Client: I have an 84-residue minibinder against a DUF1330 domain-containing protein. How does the starting design sit?

The target is: MSAYLIADVSVTKPAQYEDYKRLSTLAMRAYDAKVLVRGGESRHLEGREPGRTVIMEFPSVDKAQAFYDSYQYRRARNAREGAAIMNMFIVQGM

The starting design is: SLKKEKAEARAAFNILRAQVRRAGYSESVAKAALASADKYDKLAMNAKSEAEVDSYYDQYVGDMSKVYVGVKYYFELYSDFFNN

Structure prediction before any mutation:
């Protein structure tokens, strides 16, 4: 069963965030992340207004965790420090 | 630890070299990208701190994205990334 890494992102420094996009792309390729949603148009219905949404599919929670903890993604996380407000989590799919 | 950071960076450089070889770059671009990866990998292995190791990895990625943005595979992926 698949697992999903989900992020709600508010970009506060777009120029700096570009470095994150470059570094995270390499991590996504290295870990075969399947990107299902990347900043697609959203419709706010209830609760806190969404920012940019990213959804990645992995074969398991453990694989999603390995991507998040990877050297490549740690470099991306470092690059985005102070440039975005992130709510990021992994959830088990059906 | 510095030893662990070097090991992780080495593994990441190996993956990057594999990605360059699969990317469909011209022979001259691929050769330059591989040589640059070898250079930064060696610098990282000779670094004296985790921060230095990481800096060499980040520098390589930055250089690669600036120099190789025009290559079809990388440029198309980069453009798609911005469009979504």
């Amino acid at each position: 069963m698949s697992a999903y890494l989900i992020a709600d992102v508010s970009v506060t420094k777009p120029a700096q965030y570009e470095d994150y996009k470059r570094l995270s792309t390499l991590a996504m390729r290295a870990y075969d992340a399947k990107v299902l949603v990347r900043g697609g148009e959203s419709r706010h219905l209830e609760g806190r207004e969404p920012g940019r949404t990213v959804i990645m599919e992995f074969p398991s929670v453990d694989k999603a965790q390995a991507f998040y903890d990877s050297y490549q993604y740690r470099r991306a996380r470092n690059a985005r420090e102070g440039a975005a407000i992130m709510n990021m989590f992994i959830v088990q799919g059906m | 630890s510095l030893k662990k950071e070097k090991a992780e960076a080495r593994a990441a450089f190996n993956i990057l070299r594999a990605q360059v070889r699969r990317a469909g770059y011209s022979e001259s671009v691929a050769k330059a990208a591989l040589a640059s990866a070898d250079k930064y990998d060696k610098l990282a292995m000779n670094a004296k701190s985790e921060a230095e190791v990481d800096s060499y990895y980040d520098q390589y990625v930055g250089d690669m994205s600036k120099v190789y943005v025009g290559v079809k595979y990388y440029f198309e992926l980069y453009s798609d990334f911005f469009n979504n």

Consultant: All structures and outcomes here are model predictions, so experiments might show something different. The binder lays its first and third helices against a helical face of the target. Binder residues Glu8, Ala9, Ala12, Asp54 and Tyr57 surround target Tyr71. Glu8 also forms a salt bridge with target Arg74, while Asp54 and Asp58 pair with target Arg75. Nearby, the binder's Ile15, Leu16 and Val61 cover a nonpolar patch made of target Leu23, Leu26 and Ala30. The binder ends in a long loop, or tail, whose tip reaches target Lys21, Met28, Arg38 and Arg52.

Client: What happens with Leu77 to His and Phe82 to Ile in that tail?

Consultant: The pair is predicted to be harmless but no help, so the starting design stays. Position 77 has no steady contact either way. Position 82 trades target Lys21 for Met28, and binder Glu5 gains a salt bridge with target Arg74, without apparent net benefit.

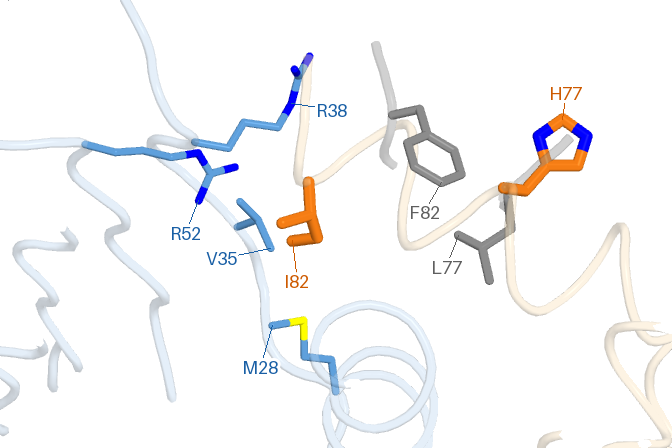
Phe82 to Ile and Leu77 to His, with old side chains in gray, new ones in orange, and target Met28, Val35, Arg38 and Arg52 in blue. These views use one predicted model apiece and draw its polar contacts as dashes; the text goes by what most predictions agree on, which may be fewer bonds.

Client: And Ala12 to Tyr, in the first helix?

Consultant: That mutant comes out far behind in the prediction. Alanine's methyl group rests against target Tyr71 and Gln72, and with tyrosine the model cannot place the binder reliably. The helix probably lies too close to the target here to admit a ring.

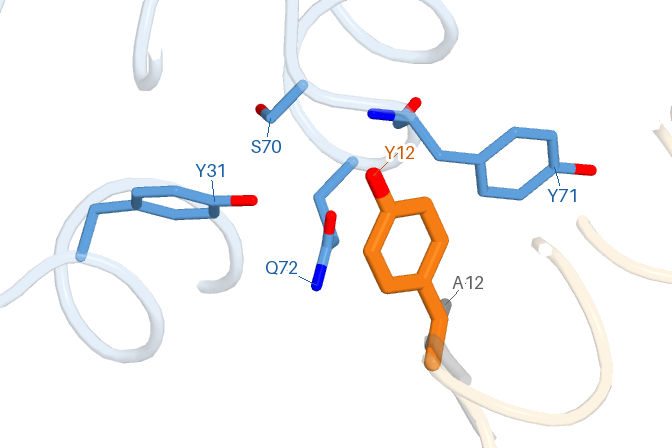
Ala12 to Tyr laid onto the earlier pose, beside target Tyr31, Tyr71 and Gln72.

Client: How about Gln19 to Trp with Asp54 to Ile?

Consultant: It is much less likely to bind, by the model, and has no dependable pose. Gln19 only grazes target Leu26, Arg29 and Ala30, whereas Asp54 hydrogen-bonds to target Tyr71 and pairs with Arg75. Isoleucine can do neither, though the bulky tryptophan may share the blame.

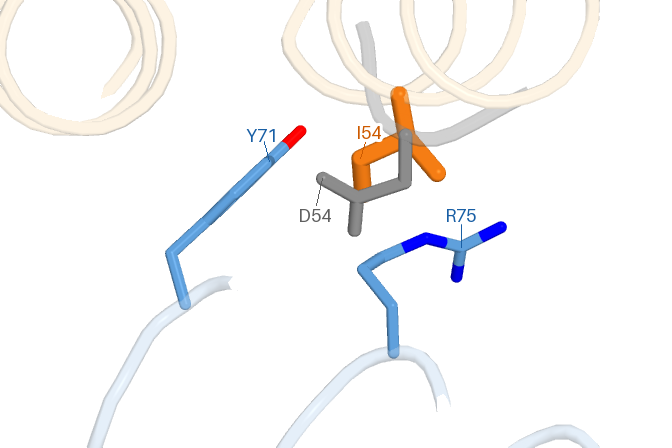
Asp54 to Ile, with target Tyr71 and Arg75.

Client: What does Val69 to Ala do?

Consultant: It comes out level in the prediction and is not kept. Neither side chain holds a contact from this loop position, which may be why trimming it matters little. Elsewhere, binder Phe82 picks up a contact with target Thr25.

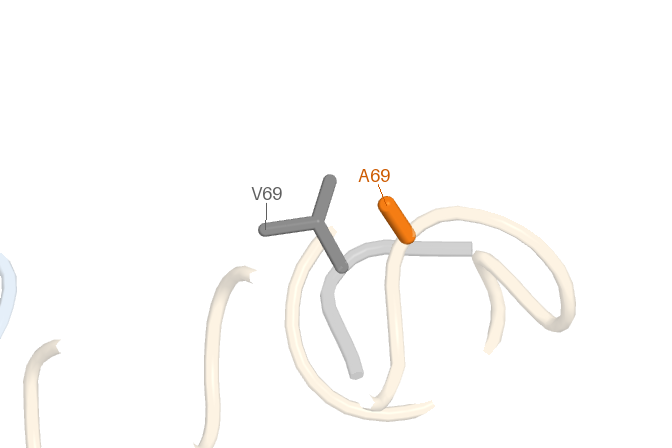
Val69 to Ala, with no target residue close enough to draw.

Client: And Leu16 to Gln?

Consultant: This substitution is predicted to be helpful, and the mutant becomes the best design so far, so Gln16 carries forward. Both residues lie against target Leu26 from the first helix. Glutamine keeps that packing and adds a polar tip, but the contacts do not explain the gain.

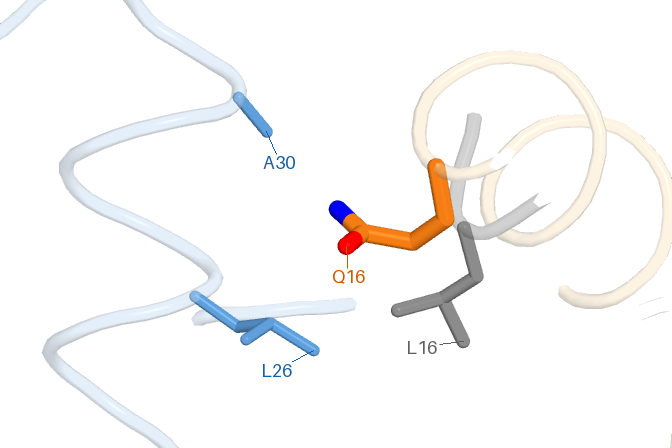
Leu16 to Gln, with target Leu26 and Ala30.

Client: On that background, what about Glu5 to Asp with Ala12 to Val?

Consultant: It is expected to be a far weaker binder. The shorter Asp5 loses hold of target Tyr71, while Val12 still meets Tyr71 and Gln72. Binder Ala9 comes off target Tyr71 and binder Ile15 off target Ala30, though new contacts appear, including a hydrogen bond from Gln16 to target Gln72. The branched valine may nudge the helix aside, but its effect is not isolated.

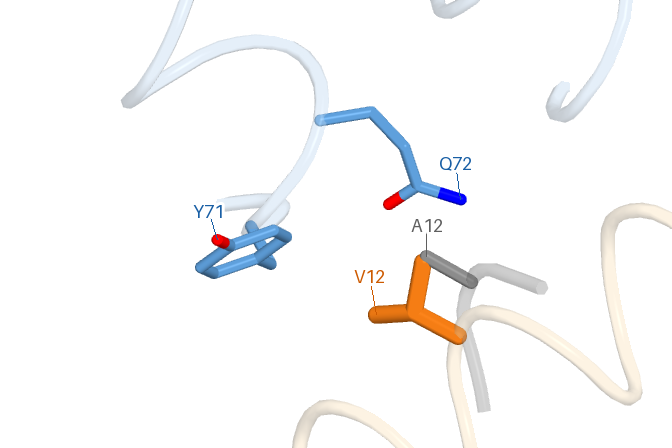
Ala12 to Val, with target Tyr71 and Gln72.

Client: How does Tyr57 to Gln with Tyr74 to Glu fare?

Consultant: The prediction puts it far behind, with no reliable placement. From the third helix, Tyr57 lies against target Leu23, Tyr71 and Arg75, while Tyr74 in the tail has no steady partner. Losing the broad ring at 57 is the likelier cause.

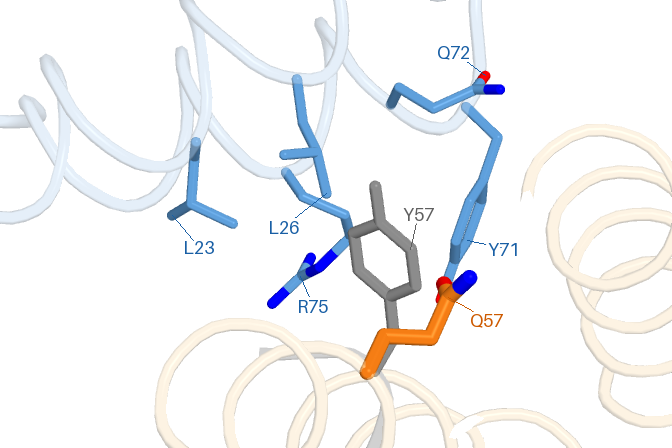
Tyr57 to Gln laid onto the earlier pose, among target Leu23, Leu26, Tyr71, Gln72 and Arg75.

Client: Suppose it is Tyr57 to Ile, again with Tyr74 to Glu?

Consultant: By the model, this too is far less likely to bind than the best design so far, and its pose is unresolved. Nonpolar character alone may not replace a flat ring against target Tyr71 and Arg75. Both mutants carry Glu74, however, so it cannot be cleared.

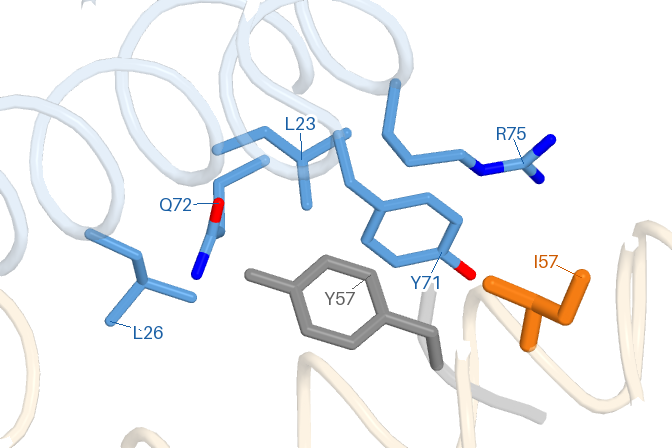
Tyr57 to Ile, with target Leu23, Leu26, Tyr71, Gln72 and Arg75.

Client: What about Phe82 to Thr alone?

Consultant: Predicted binding is about the same, and Phe82 stays. In the best design so far, that ring has no steady contact, and threonine only brushes target Lys21. There seems little to lose or gain.

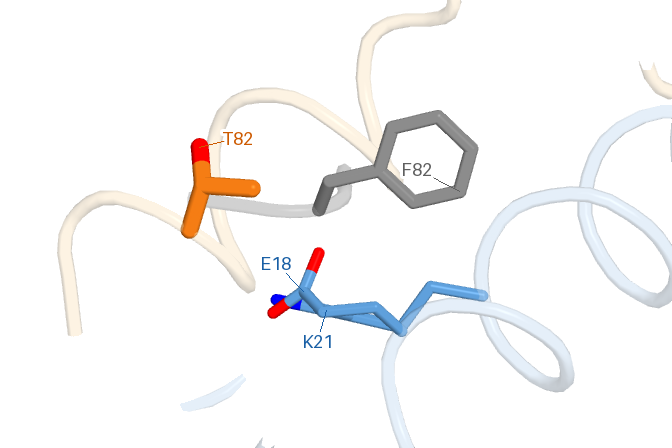
Phe82 to Thr, near target Glu18 and Lys21.

Client: And Gln16 to Lys with Asp58 to Leu?

Consultant: Together they are predicted to be very harmful, leaving no trustworthy pose. Leucine cannot make Asp58's salt bridge with target Arg75, and lysine puts a charge where Gln16 meets target Leu26. Both make the binder more positive, which probably suits this arginine-rich face poorly.

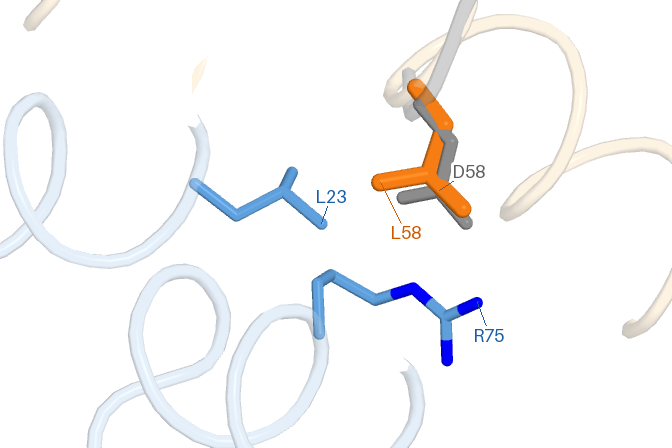
Asp58 to Leu laid onto the earlier pose, with target Leu23 and Arg75.

Client: What comes of Tyr78 to Glu and Asn84 to Glu?

Consultant: The mutant roughly ties in the prediction and is not kept. Glu78 reaches target Lys21, where the tyrosine has no steady partner. Asn84 only skims the target, while Glu84 rests on target Arg38 and Gly39 and hydrogen-bonds to the Gly39 backbone. Extra tail contacts evidently need not improve a design.

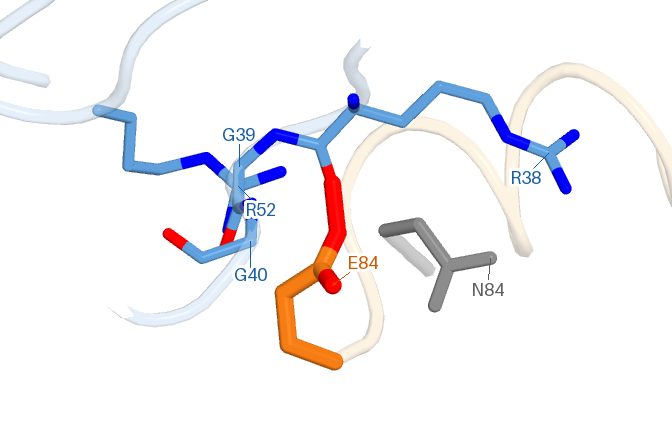
Asn84 to Glu, with target Arg38, Gly39, Gly40 and Arg52.

Client: What if Ala12 to Tyr comes with Phe81 to Ser?

Consultant: A much weaker binder is expected, and the model settles on no pose. Phe81 has no steady contact to lose in the best design so far. Tyr12 does similar damage alone, so crowding at target Tyr71 and Gln72 would be explanation enough.

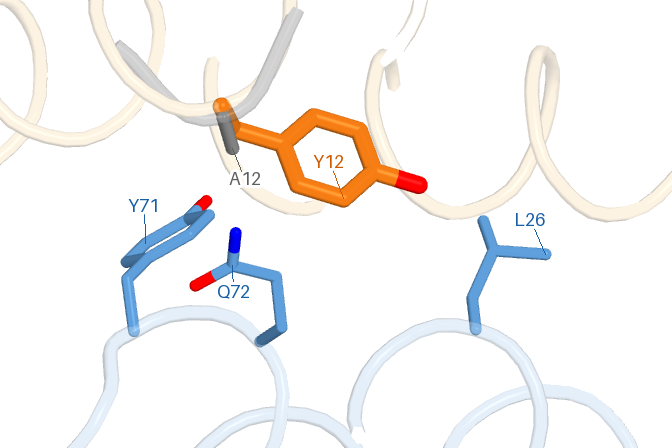
Ala12 to Tyr laid onto the earlier pose, with target Leu26, Tyr71 and Gln72.

Client: How about Glu8 to Asp?

Consultant: That is predicted to be harmless, with no gain, so Glu8 stays. The shorter acid still touches target Tyr71 and pairs with Arg74, suggesting that either length can deliver the charge.

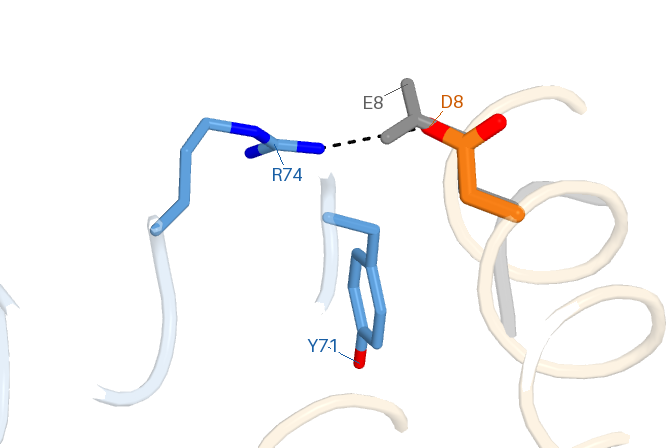
Glu8 to Asp, with target Tyr71 and Arg74.

Client: And Asn84 to Gln?

Consultant: It is about as likely to bind, by the model, and is not carried forward. Glutamine gives up the asparagine's faint contacts around target Arg38 and Arg52. Some helix contacts also drop away, including binder Glu5 against target Tyr71, at no evident cost.

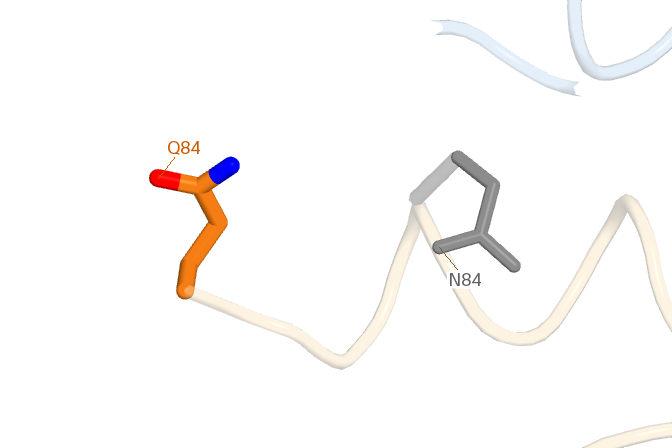
Asn84 to Gln, with no target residue near enough to show.

Client: What happens with Asp54 to Ser and Tyr57 to Ala?

Consultant: This mutant falls far behind in the prediction and cannot be placed with confidence. Both original residues grip target Tyr71 and Arg75. Serine lacks the charge and alanine the ring, so either loss, or both, could be responsible.

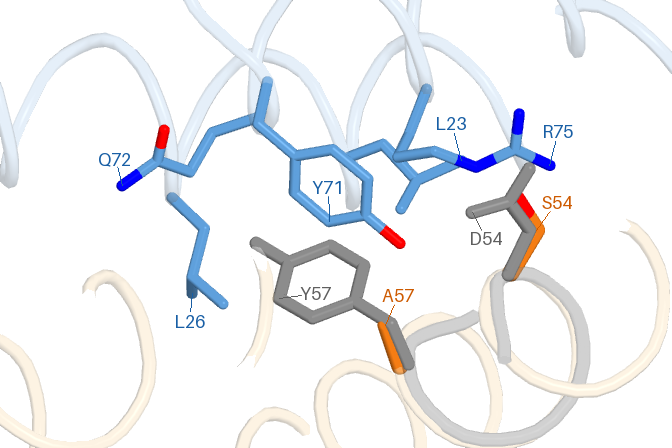
Tyr57 to Ala and Asp54 to Ser laid onto the earlier pose, with target Leu23, Tyr71 and Arg75.

Client: And Asp54 to Pro with Asn84 to Tyr?

Consultant: It is expected to be a weaker binder. Pro54 still touches target Arg75 but loses the salt bridge and the hydrogen bond to target Tyr71, while Tyr84 finds no steady partner. The first helix's contacts also shift, with binder Glu5 and Ala9 leaving target Tyr71. The missing acid is a plausible cause, though the substitutions are not separated.

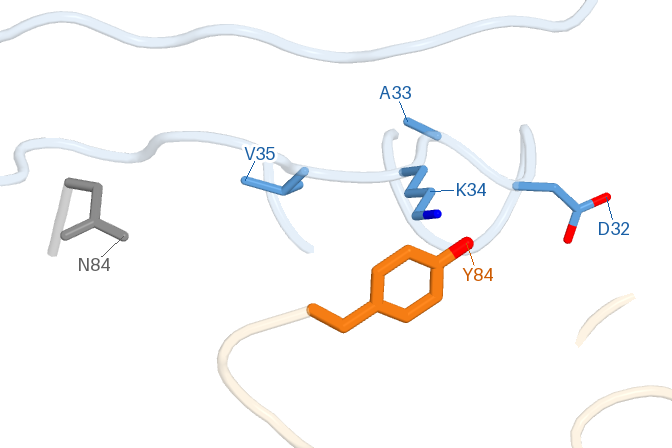
Asn84 to Tyr, with target Asp32, Ala33, Lys34 and Val35.

Client: What do Tyr74 to Pro and Glu76 to Gly do?

Consultant: They come out ahead in the prediction, and both join Gln16 in the best design so far. Neither position holds a target contact before or after. Binder Tyr78 gains one with target Val35, while binder Glu5 and Gln19 lose theirs with target Tyr71 and Arg29, respectively. Proline restricts a backbone and glycine permits unusual turns, so the pair may reshape the tail, but that is an inference.

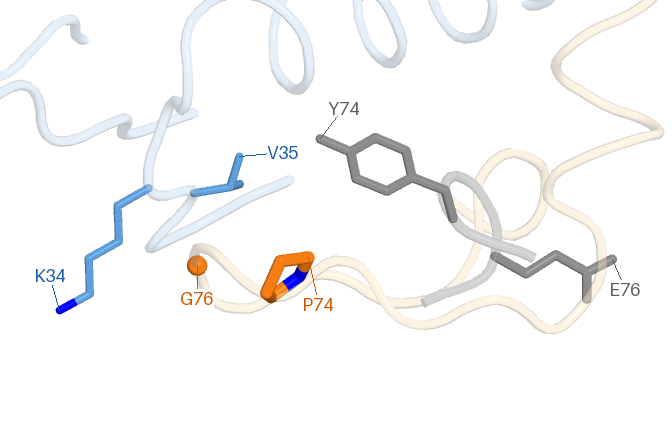
Glu76 to Gly and Tyr74 to Pro, with target Lys34 and Val35.

Client: From there, what about Tyr60 to Phe and Phe75 to Leu?

Consultant: The mutant is more likely to bind, by the model, and both substitutions are kept. Position 60, in the third helix, meets target Leu26 either way, and dropping the hydroxyl may suit that nonpolar neighbor. Position 75 has no steady contact with either residue, yet the tail rearranges. Binder Leu77 meets target Lys34, binder Asp80 pairs with target Arg29, and the backbone of binder Phe82 hydrogen-bonds to target Thr25, while binder Tyr68, Tyr78 and Phe81 lose contacts. Neither substitution can take sole credit.

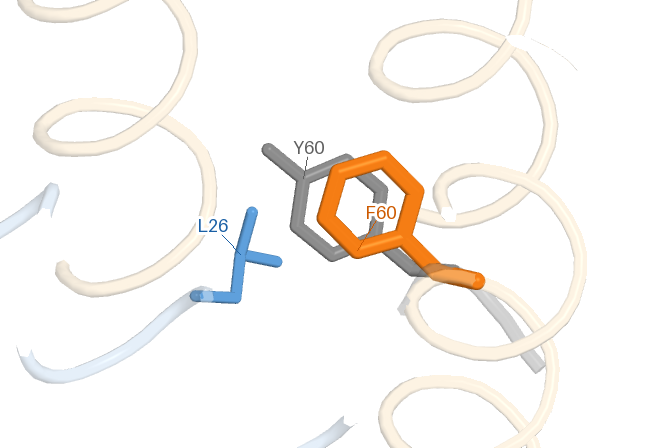
Tyr60 to Phe, with target Leu26.

Client: Which design is best overall?

Consultant: The one carrying Gln16, Phe60, Pro74, Leu75 and Gly76. It comes out far ahead of the start in the prediction, with a confidently modeled interface.

Its sequence is: SLKKEKAEARAAFNIQRAQVRRAGYSESVAKAALASADKYDKLAMNAKSEAEVDSYYDQFVGDMSKVYVGVKYPLGLYSDFFNN

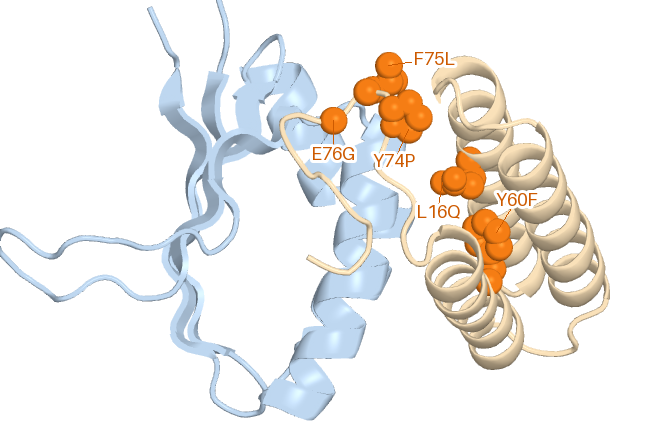
The whole final complex, with the target in pale blue, the binder in pale orange and side chains that differ from the start as orange spheres.

Client: So what does this target want from a binder?

Consultant: The predictions favor a close fit around target Tyr71, with acids facing the neighboring arginines. On the binder, that means a small alanine at 12, an aromatic tyrosine at 57, aspartates at 54 and 58 for target Arg75, and either acid at 8 for target Arg74. The case against bulk at 12 is the most direct, since positions 54, 57 and 58 change only alongside other substitutions.

Over target Leu23 and Leu26, the favored design places nonpolar Phe60 and Val61, with glutamine preferred to leucine at binder position 16. The tail tolerates many substitutions, and the predictions favor Pro74 with Gly76, and Leu75 in company with Phe60, perhaps through the shape of the loop. They argue against crowding position 12, removing the ring at 57 or giving up the acids that face target Arg75, and against counting on extra contacts at the tail's tip.